Q: What is the target, and where does the nanobody sit on it?
Target sequence: MSSSSCKEKEIVIEDVSKCTEHPFTLLIEKMECANENGEIFAVTVPSGTVPFNLLLDYANKYNVLIDVKPENDKIKYIIIPKKRSNKF
Starting nanobody: QVQLQESGGGLVQPGGSLRLSCAASGRTSGAILDSWFRQAPGKEREFVATANVFNGRTFYADSVQGRFTVSRDNAKNTVYLQMNSLKPEDTAVYYCAILIDGDSGGAPFYWGQGTQVTVSS

Predicted complex (target, then binder):
């Protein structure tokens, strides 16, 4: 796992124990990217990794929407900027 | 702790309909995602349908789009999958999976034991 940049739009984390930064921190960084750039980002992590109520609090602060999709035993969190996002 | 029990599976002819139910018991407040998966013999489990409880958006696998509908009855703590225009390719064990925000951080999936759906050709 690496620190996020706003160039990586889709990240899949297979094993949290091998990450240099917790996936929650990565999600927050991508919210900032989404809000600044008007772009959609996605982070996929194992279930049970992300405290969802806290994630929603940050989403509100960064003016983004969160969608959630299951991918077998993982959860794909989709970060959608409110500005420029006319399809949601 | 959360326990899920599917019901409503059975044998049906092509073109028929079934409604699956997923009854949830235990600590069920904080549901985030209502999902259905299926597993056909000799195949990996695949995504079928999901609904985001917190915003109402739904997503469906391409193979079921327009035929299946996921819904929830909060009063009964029950999730449904309405399956219309069934095809032999829909034959599988169907699993309910609900993502629920936990007390100690994280949001784990809880899984049912599955219900068999058989569409005879």
């Amino acid at each position: 796992m690496s620190s996020s940049s706003c160039k990586e739009k889709e990240i899949v984390i297979e094993d949290v124990s091998k990450c240099t930064e917790h996936p929650f921190t990565l999600l927050i960084e991508k919210m900032e990217c989404a809000n600044e750039n008007g772009e959609i980002f996605a982070v996929t992590v194992p279930s049970g990794t992300v405290p969802f109520n806290l994630l929603l609090d940050y989403a509100n602060k960064y003016n983004v929407l969160i969608d959630v999709k299951p991918e077998n035993d993982k959860i794909k969190y989709i970060i959608i900027p409110k500005k420029r996002s006319n399809k949601f | 702790q959360v326990q899920l029990q599917e019901s409503g599976g059975g044998l049906v002819q092509p073109g028929g309909s079934l409604r699956l139910s997923c009854a949830a018991s235990g600590r069920t407040s904080g549901a985030i995602l209502d999902s259905w998966f299926r597993q056909a013999p000799g195949k990996e489990r695949e995504f079928v349908a999901t609904a985001n409880v917190f915003n109402g958006r739904t997503f469906y696998a391409d193979s079921v789009q327009g035929r299946f509908t996921v819904s929830r009855d909060n009063a009964k703590n029950t999730v449904y999958l309405q399956m219309n225009s069934l095809k032999p390719e829909d034959t599988a064990v169907y699993y309910c999976a609900i993502l629920i925000d936990g007390d100690s951080g994280g949001a784990p999936f809880y899984w049912g034991q599955g219900t068999q759906v058989t569409v005879s050709s």

A: It is a DUF2249 domain-containing protein from Fervidicoccus fontis, possibly just one domain. The site spans the target's S47–P51 loop, helical F52, N53 and L56, the L65–P70 strand, loop residues N72 and D73, and strand residues I75 and Y77. Numbering runs sequentially along each chain, without an antibody scheme. All structures and binding changes here are computed, and none is confirmed by measurement. Each mutant is compared with the baseline, the best design so far.

Q: What does L33N+D101L do to the nanobody?

A: It scores far below the baseline. Originally, L33 in CDR1 packs against target V68 and P70, while D101 in CDR3 hydrogen-bonds to target N53 and the F52–N53 backbone. The mutant has no reliable placement. One mutation makes a greasy contact polar and the other does the reverse, so either could be responsible.

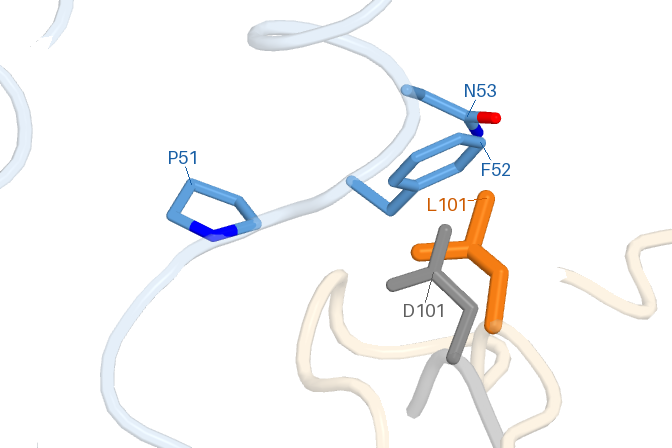
D101L beside target P51, F52 and N53, with the old side chain gray, the new one orange and the target blue. Here and below, any dashes link polar atoms that lie close in one sampled model; the discussion ignores those that don't recur across predictions.

Q: And G106R, in CDR3?

A: By the model, it is far less likely to bind. The glycine only grazes target G48–P51, and with arginine the complex becomes uncertain. A long side chain may be hard to accommodate in this version of the loop.

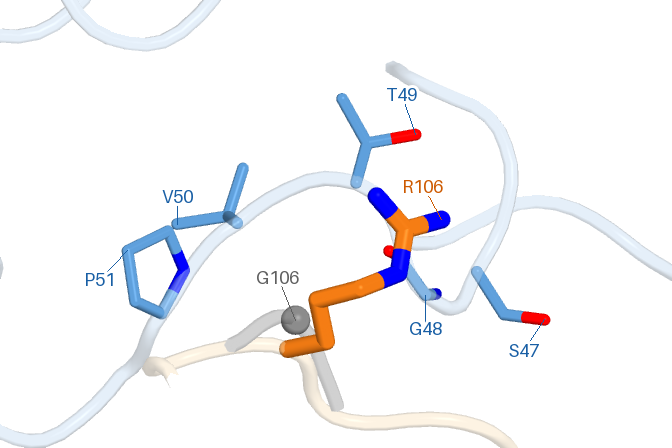
G106R overlaid on the earlier pose, near target S47–P51.

Q: What about G105A next door?

A: The modelled interface deteriorates sharply. G105 just brushes target P51, and the alanine mutant finds no dependable pose. So slight a contact explains little; perhaps CDR3 needs glycine's backbone freedom here.

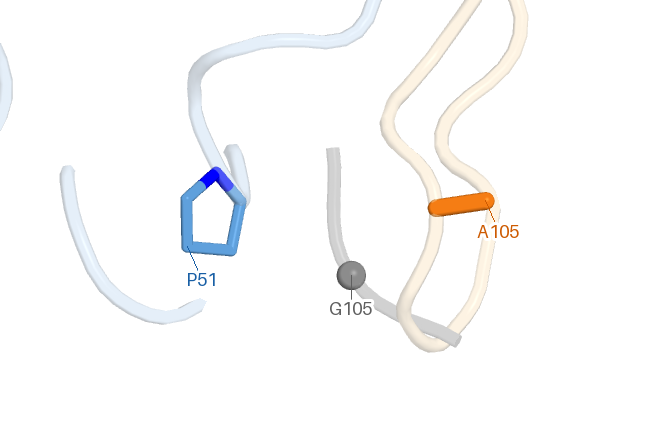
G105A overlaid on the earlier pose, near target P51.

Q: How does F54I fare?

A: It scores far lower. F54 in CDR2 lies against target F52, I66 and V68, whereas the mutant cannot be placed with confidence. Isoleucine is hydrophobic too, but probably cannot span this patch as a flat ring does.

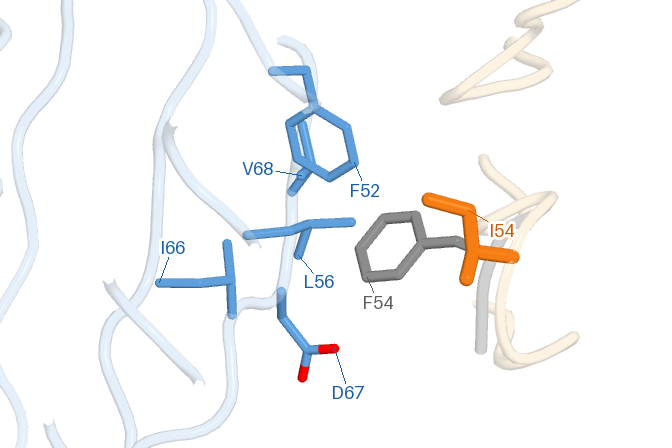
F54I overlaid on the earlier pose, with target F52, L56 and I66–V68.

Q: And L33R?

A: Binding becomes much less likely, by the model. No clear pose replaces the one with leucine on target V68 and P70. A charged group presumably suits those nonpolar residues poorly.

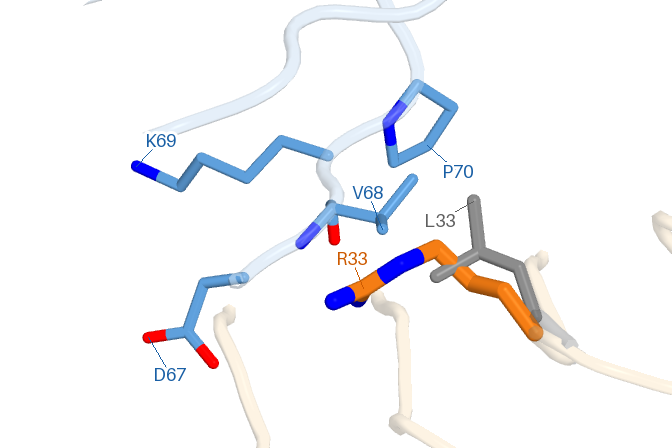
L33R overlaid on the earlier pose, facing target D67–P70.

Q: What happens with D101W?

A: It falls far below the baseline, with no settled pose. Tryptophan, like leucine, cannot accept the hydrogen bonds that aspartate can at target F52 and N53, which may explain the drop.

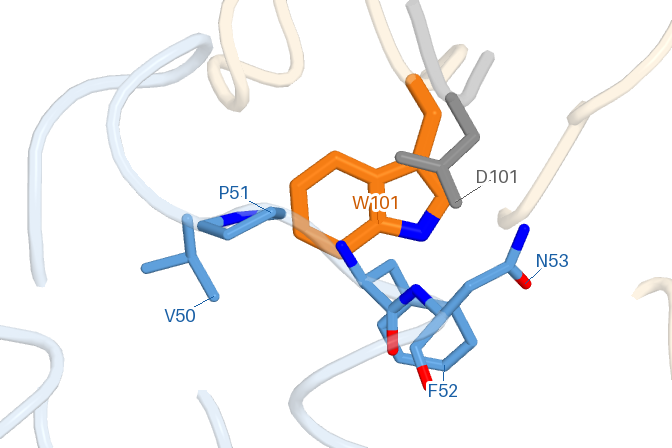
D101W overlaid on the earlier pose, beside target V50–N53.

Q: How about L33R+F59Y?

A: The modelled interface deteriorates greatly. F59 in CDR2 rests on target D67 and K69, and L33 on V68 and P70, but the mutant's position is unresolved. Since L33R does this alone, the added tyrosine hydroxyl cannot be judged.

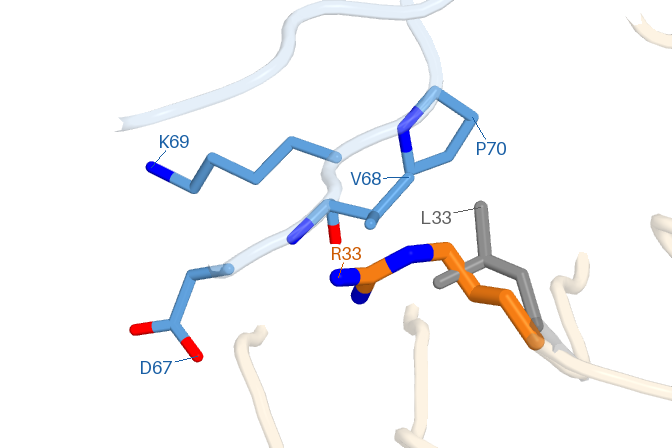
L33R from the double mutant, overlaid on the earlier pose by target D67–P70.

Q: What does D101E do?

A: It scores above the baseline and replaces it. Glutamate keeps the hydrogen bond to the target's F52 backbone and packs on P51 and N53 as well as F52, though aspartate's bonds to N53 drop out. The extra methylene plausibly adds packing while retaining an acid, which suits the exposed backbone NH groups at a helix start.

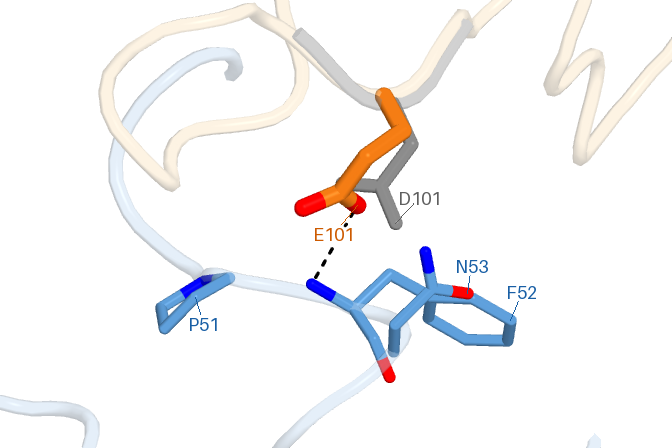
D101E beside target P51, F52 and N53.

Q: With E101 in place, what about R57K+G106F?

A: This mutant is far less likely to bind, by the model, and has no trustworthy pose. R57 in CDR2 forms a salt bridge with target D67, while G106 skims G48, V50 and P51. Lysine keeps the charge but changes its geometry, and phenylalanine adds bulk; their effects cannot be separated.

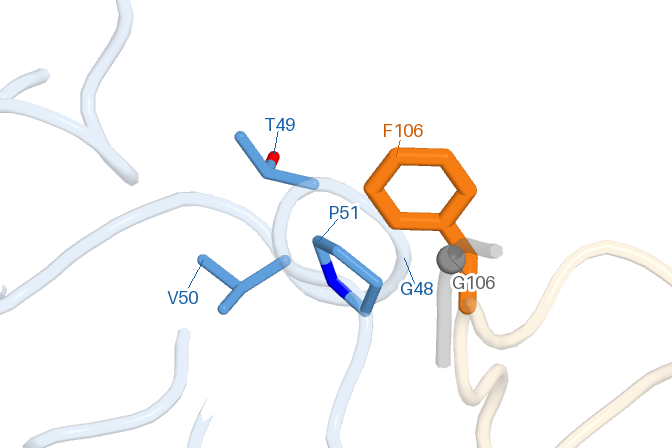
G106F near target G48–P51.

Q: And G106R on this baseline?

A: It scores far lower. Glycine's light touch on the target loop again gives way to an uncertain complex, so E101 is not enough to accommodate arginine.

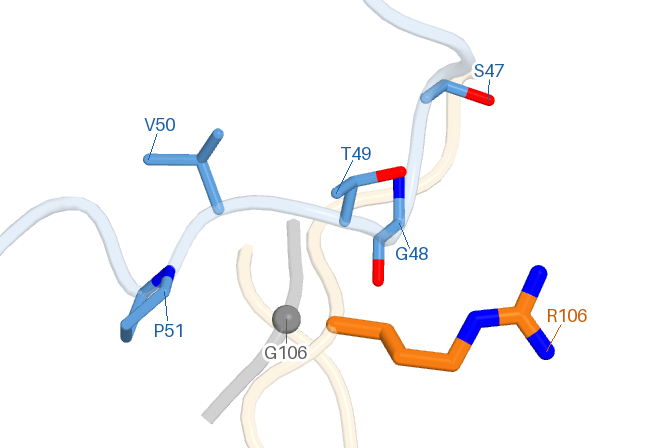
G106R overlaid on the earlier pose, beside target S47–P51.

Q: What about F54I alongside E101?

A: The modelled interface deteriorates severely, leaving no convincing pose. Here the phenylalanine reaches target L56 as well as F52, I66 and V68, which strengthens the inference that this patch needs a broad side chain.

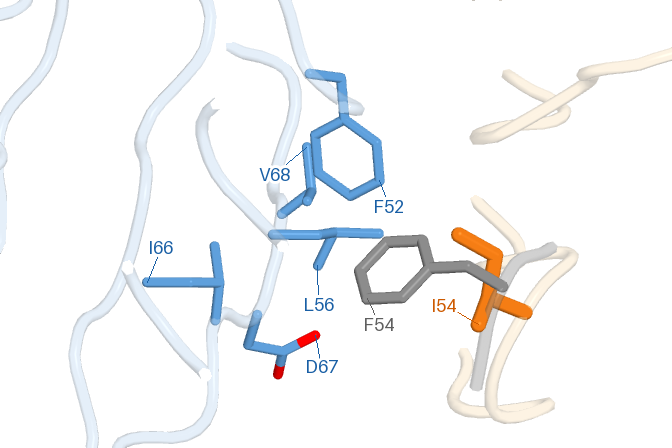
F54I with target F52, L56 and I66–V68.

Q: How does P108K in CDR3 fare?

A: The modelled interface improves, and K108 joins E101 in the baseline. Lysine, like proline, scarcely meets target S47 and G48. However, the neighbouring nanobody F109 gains a backbone hydrogen bond to target S47 and packing on D73. Removing proline's constraint may let the loop settle better.

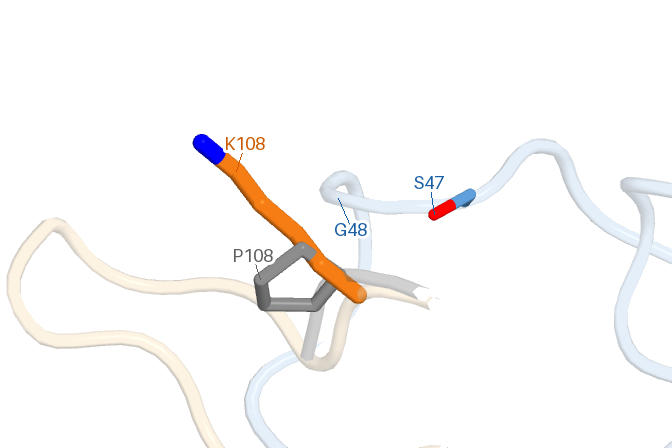
P108K near target S47 and G48.

Q: What about G106V+A107I?

A: It scores below the baseline. V106 makes no lasting target contact. A107 has backbone hydrogen bonds with target G48 and V50; isoleucine keeps only the first, while packing on F52. Elsewhere, nanobody F37 loses target N72, E101 loses P51, and F109 loses its bond to S47. The branched side chains may distort CDR3, though neither is isolated.

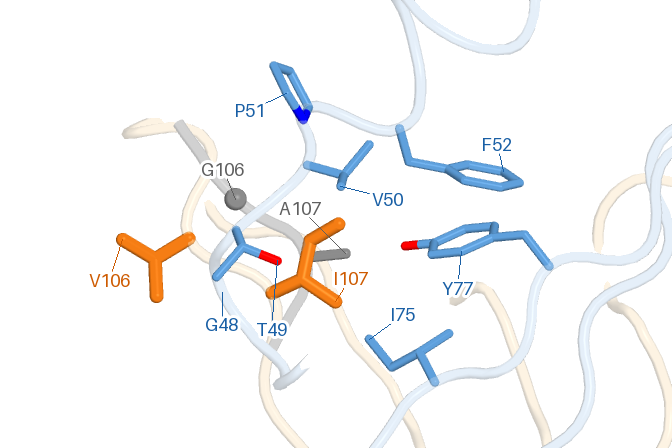
G106V+A107I with target G48–F52, I75 and Y77.

Q: And L99I?

A: The model makes it much less likely to bind. L99 in CDR3 packs against target I75, and its isomer yields no secure pose. With hydrophobicity preserved, branching nearer the backbone is a plausible cause.

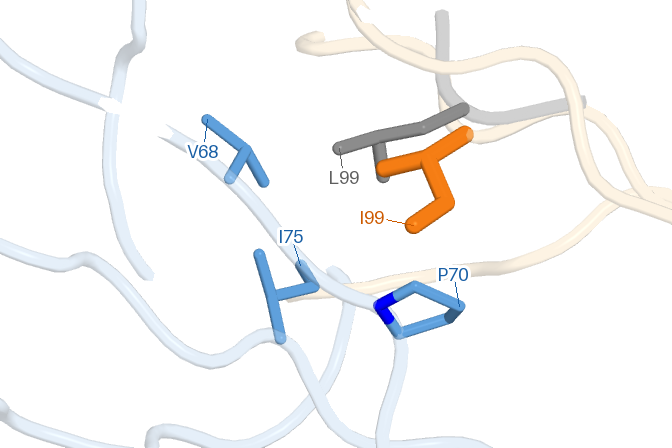
L99I overlaid on the earlier pose, near target V68, P70 and I75.

Q: What does S35G do in CDR1?

A: It scores far below the baseline. Serine touches target P70, while glycine holds no stable contact. Nanobody F37 also loses target N72, N55 its hydrogen bond to the I66 backbone, and F109 its packing on D73. This small side chain may help seat the surrounding surface.

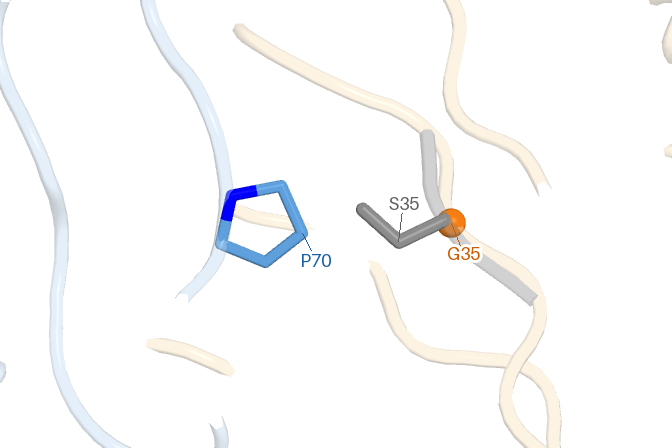
S35G beside target P70.

Q: How about G106R+F109L?

A: By the model it is more likely to bind, and it becomes the baseline. R106 packs on target G48 and T49, which glycine only brushes. L109 keeps the backbone bond to target S47 and packing on I75, but gives up phenylalanine's contacts with P70 and D73. Arginine's earlier drops come with P108 and F109 present, so K108, L109 or both may let the loop accommodate it. Neither new mutation can be credited alone.

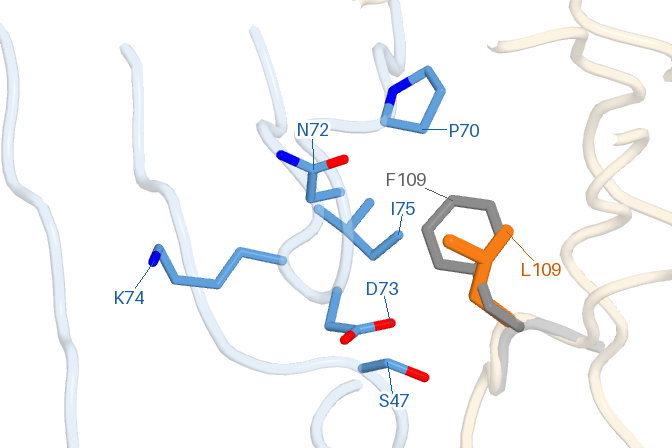
F109L with target S47, P70 and N72–I75.

Q: Which design comes out best overall?

A: The one carrying D101E+G106R+P108K+F109L, which scores far above the start and has a confidently predicted interface.
Final sequence: QVQLQESGGGLVQPGGSLRLSCAASGRTSGAILDSWFRQAPGKEREFVATANVFNGRTFYADSVQGRFTVSRDNAKNTVYLQMNSLKPEDTAVYYCAILIEGDSGRAKLYWGQGTQVTVSS

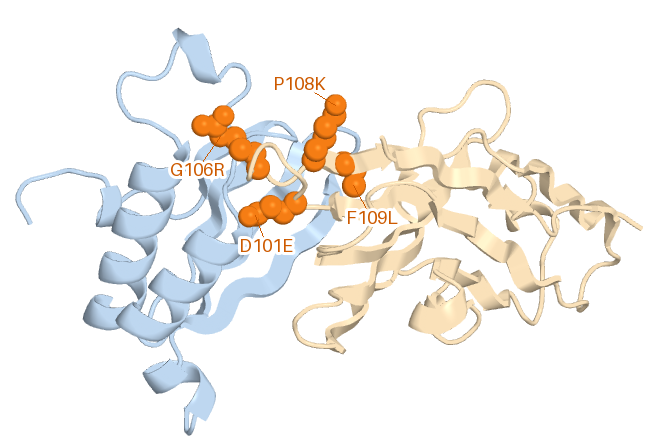
The final complex, with the target pale blue, the nanobody pale orange and the mutated side chains as orange spheres.

Q: What does this target want from a binder?

A: The predictions favor nonpolar cover for its strand and helix: nanobody L33 on target V68 and P70, aromatic F54 across F52, L56, I66 and V68, and L99 on I75, with small S35 retained by P70. Target D67 is met by nanobody N55 and R57, though neither is tested alone.

At the target's helix start, they favor an acid at nanobody position 101, preferably glutamate, which in the final design hydrogen-bonds to the backbone of both F52 and N53. Along the target's S47–V50 loop, they favor backbone hydrogen bonds from nanobody A107 and L109, with glycine at 105 and lysine over proline at 108. Arginine at 106 is favored only in the design that also has K108 and L109.

The changes to avoid, by the model, are a charge at 33, a bulky hydrophobe at 101, isoleucine at 54 or 99, glycine at 35, alanine at 105, and paired branched residues at 106 and 107.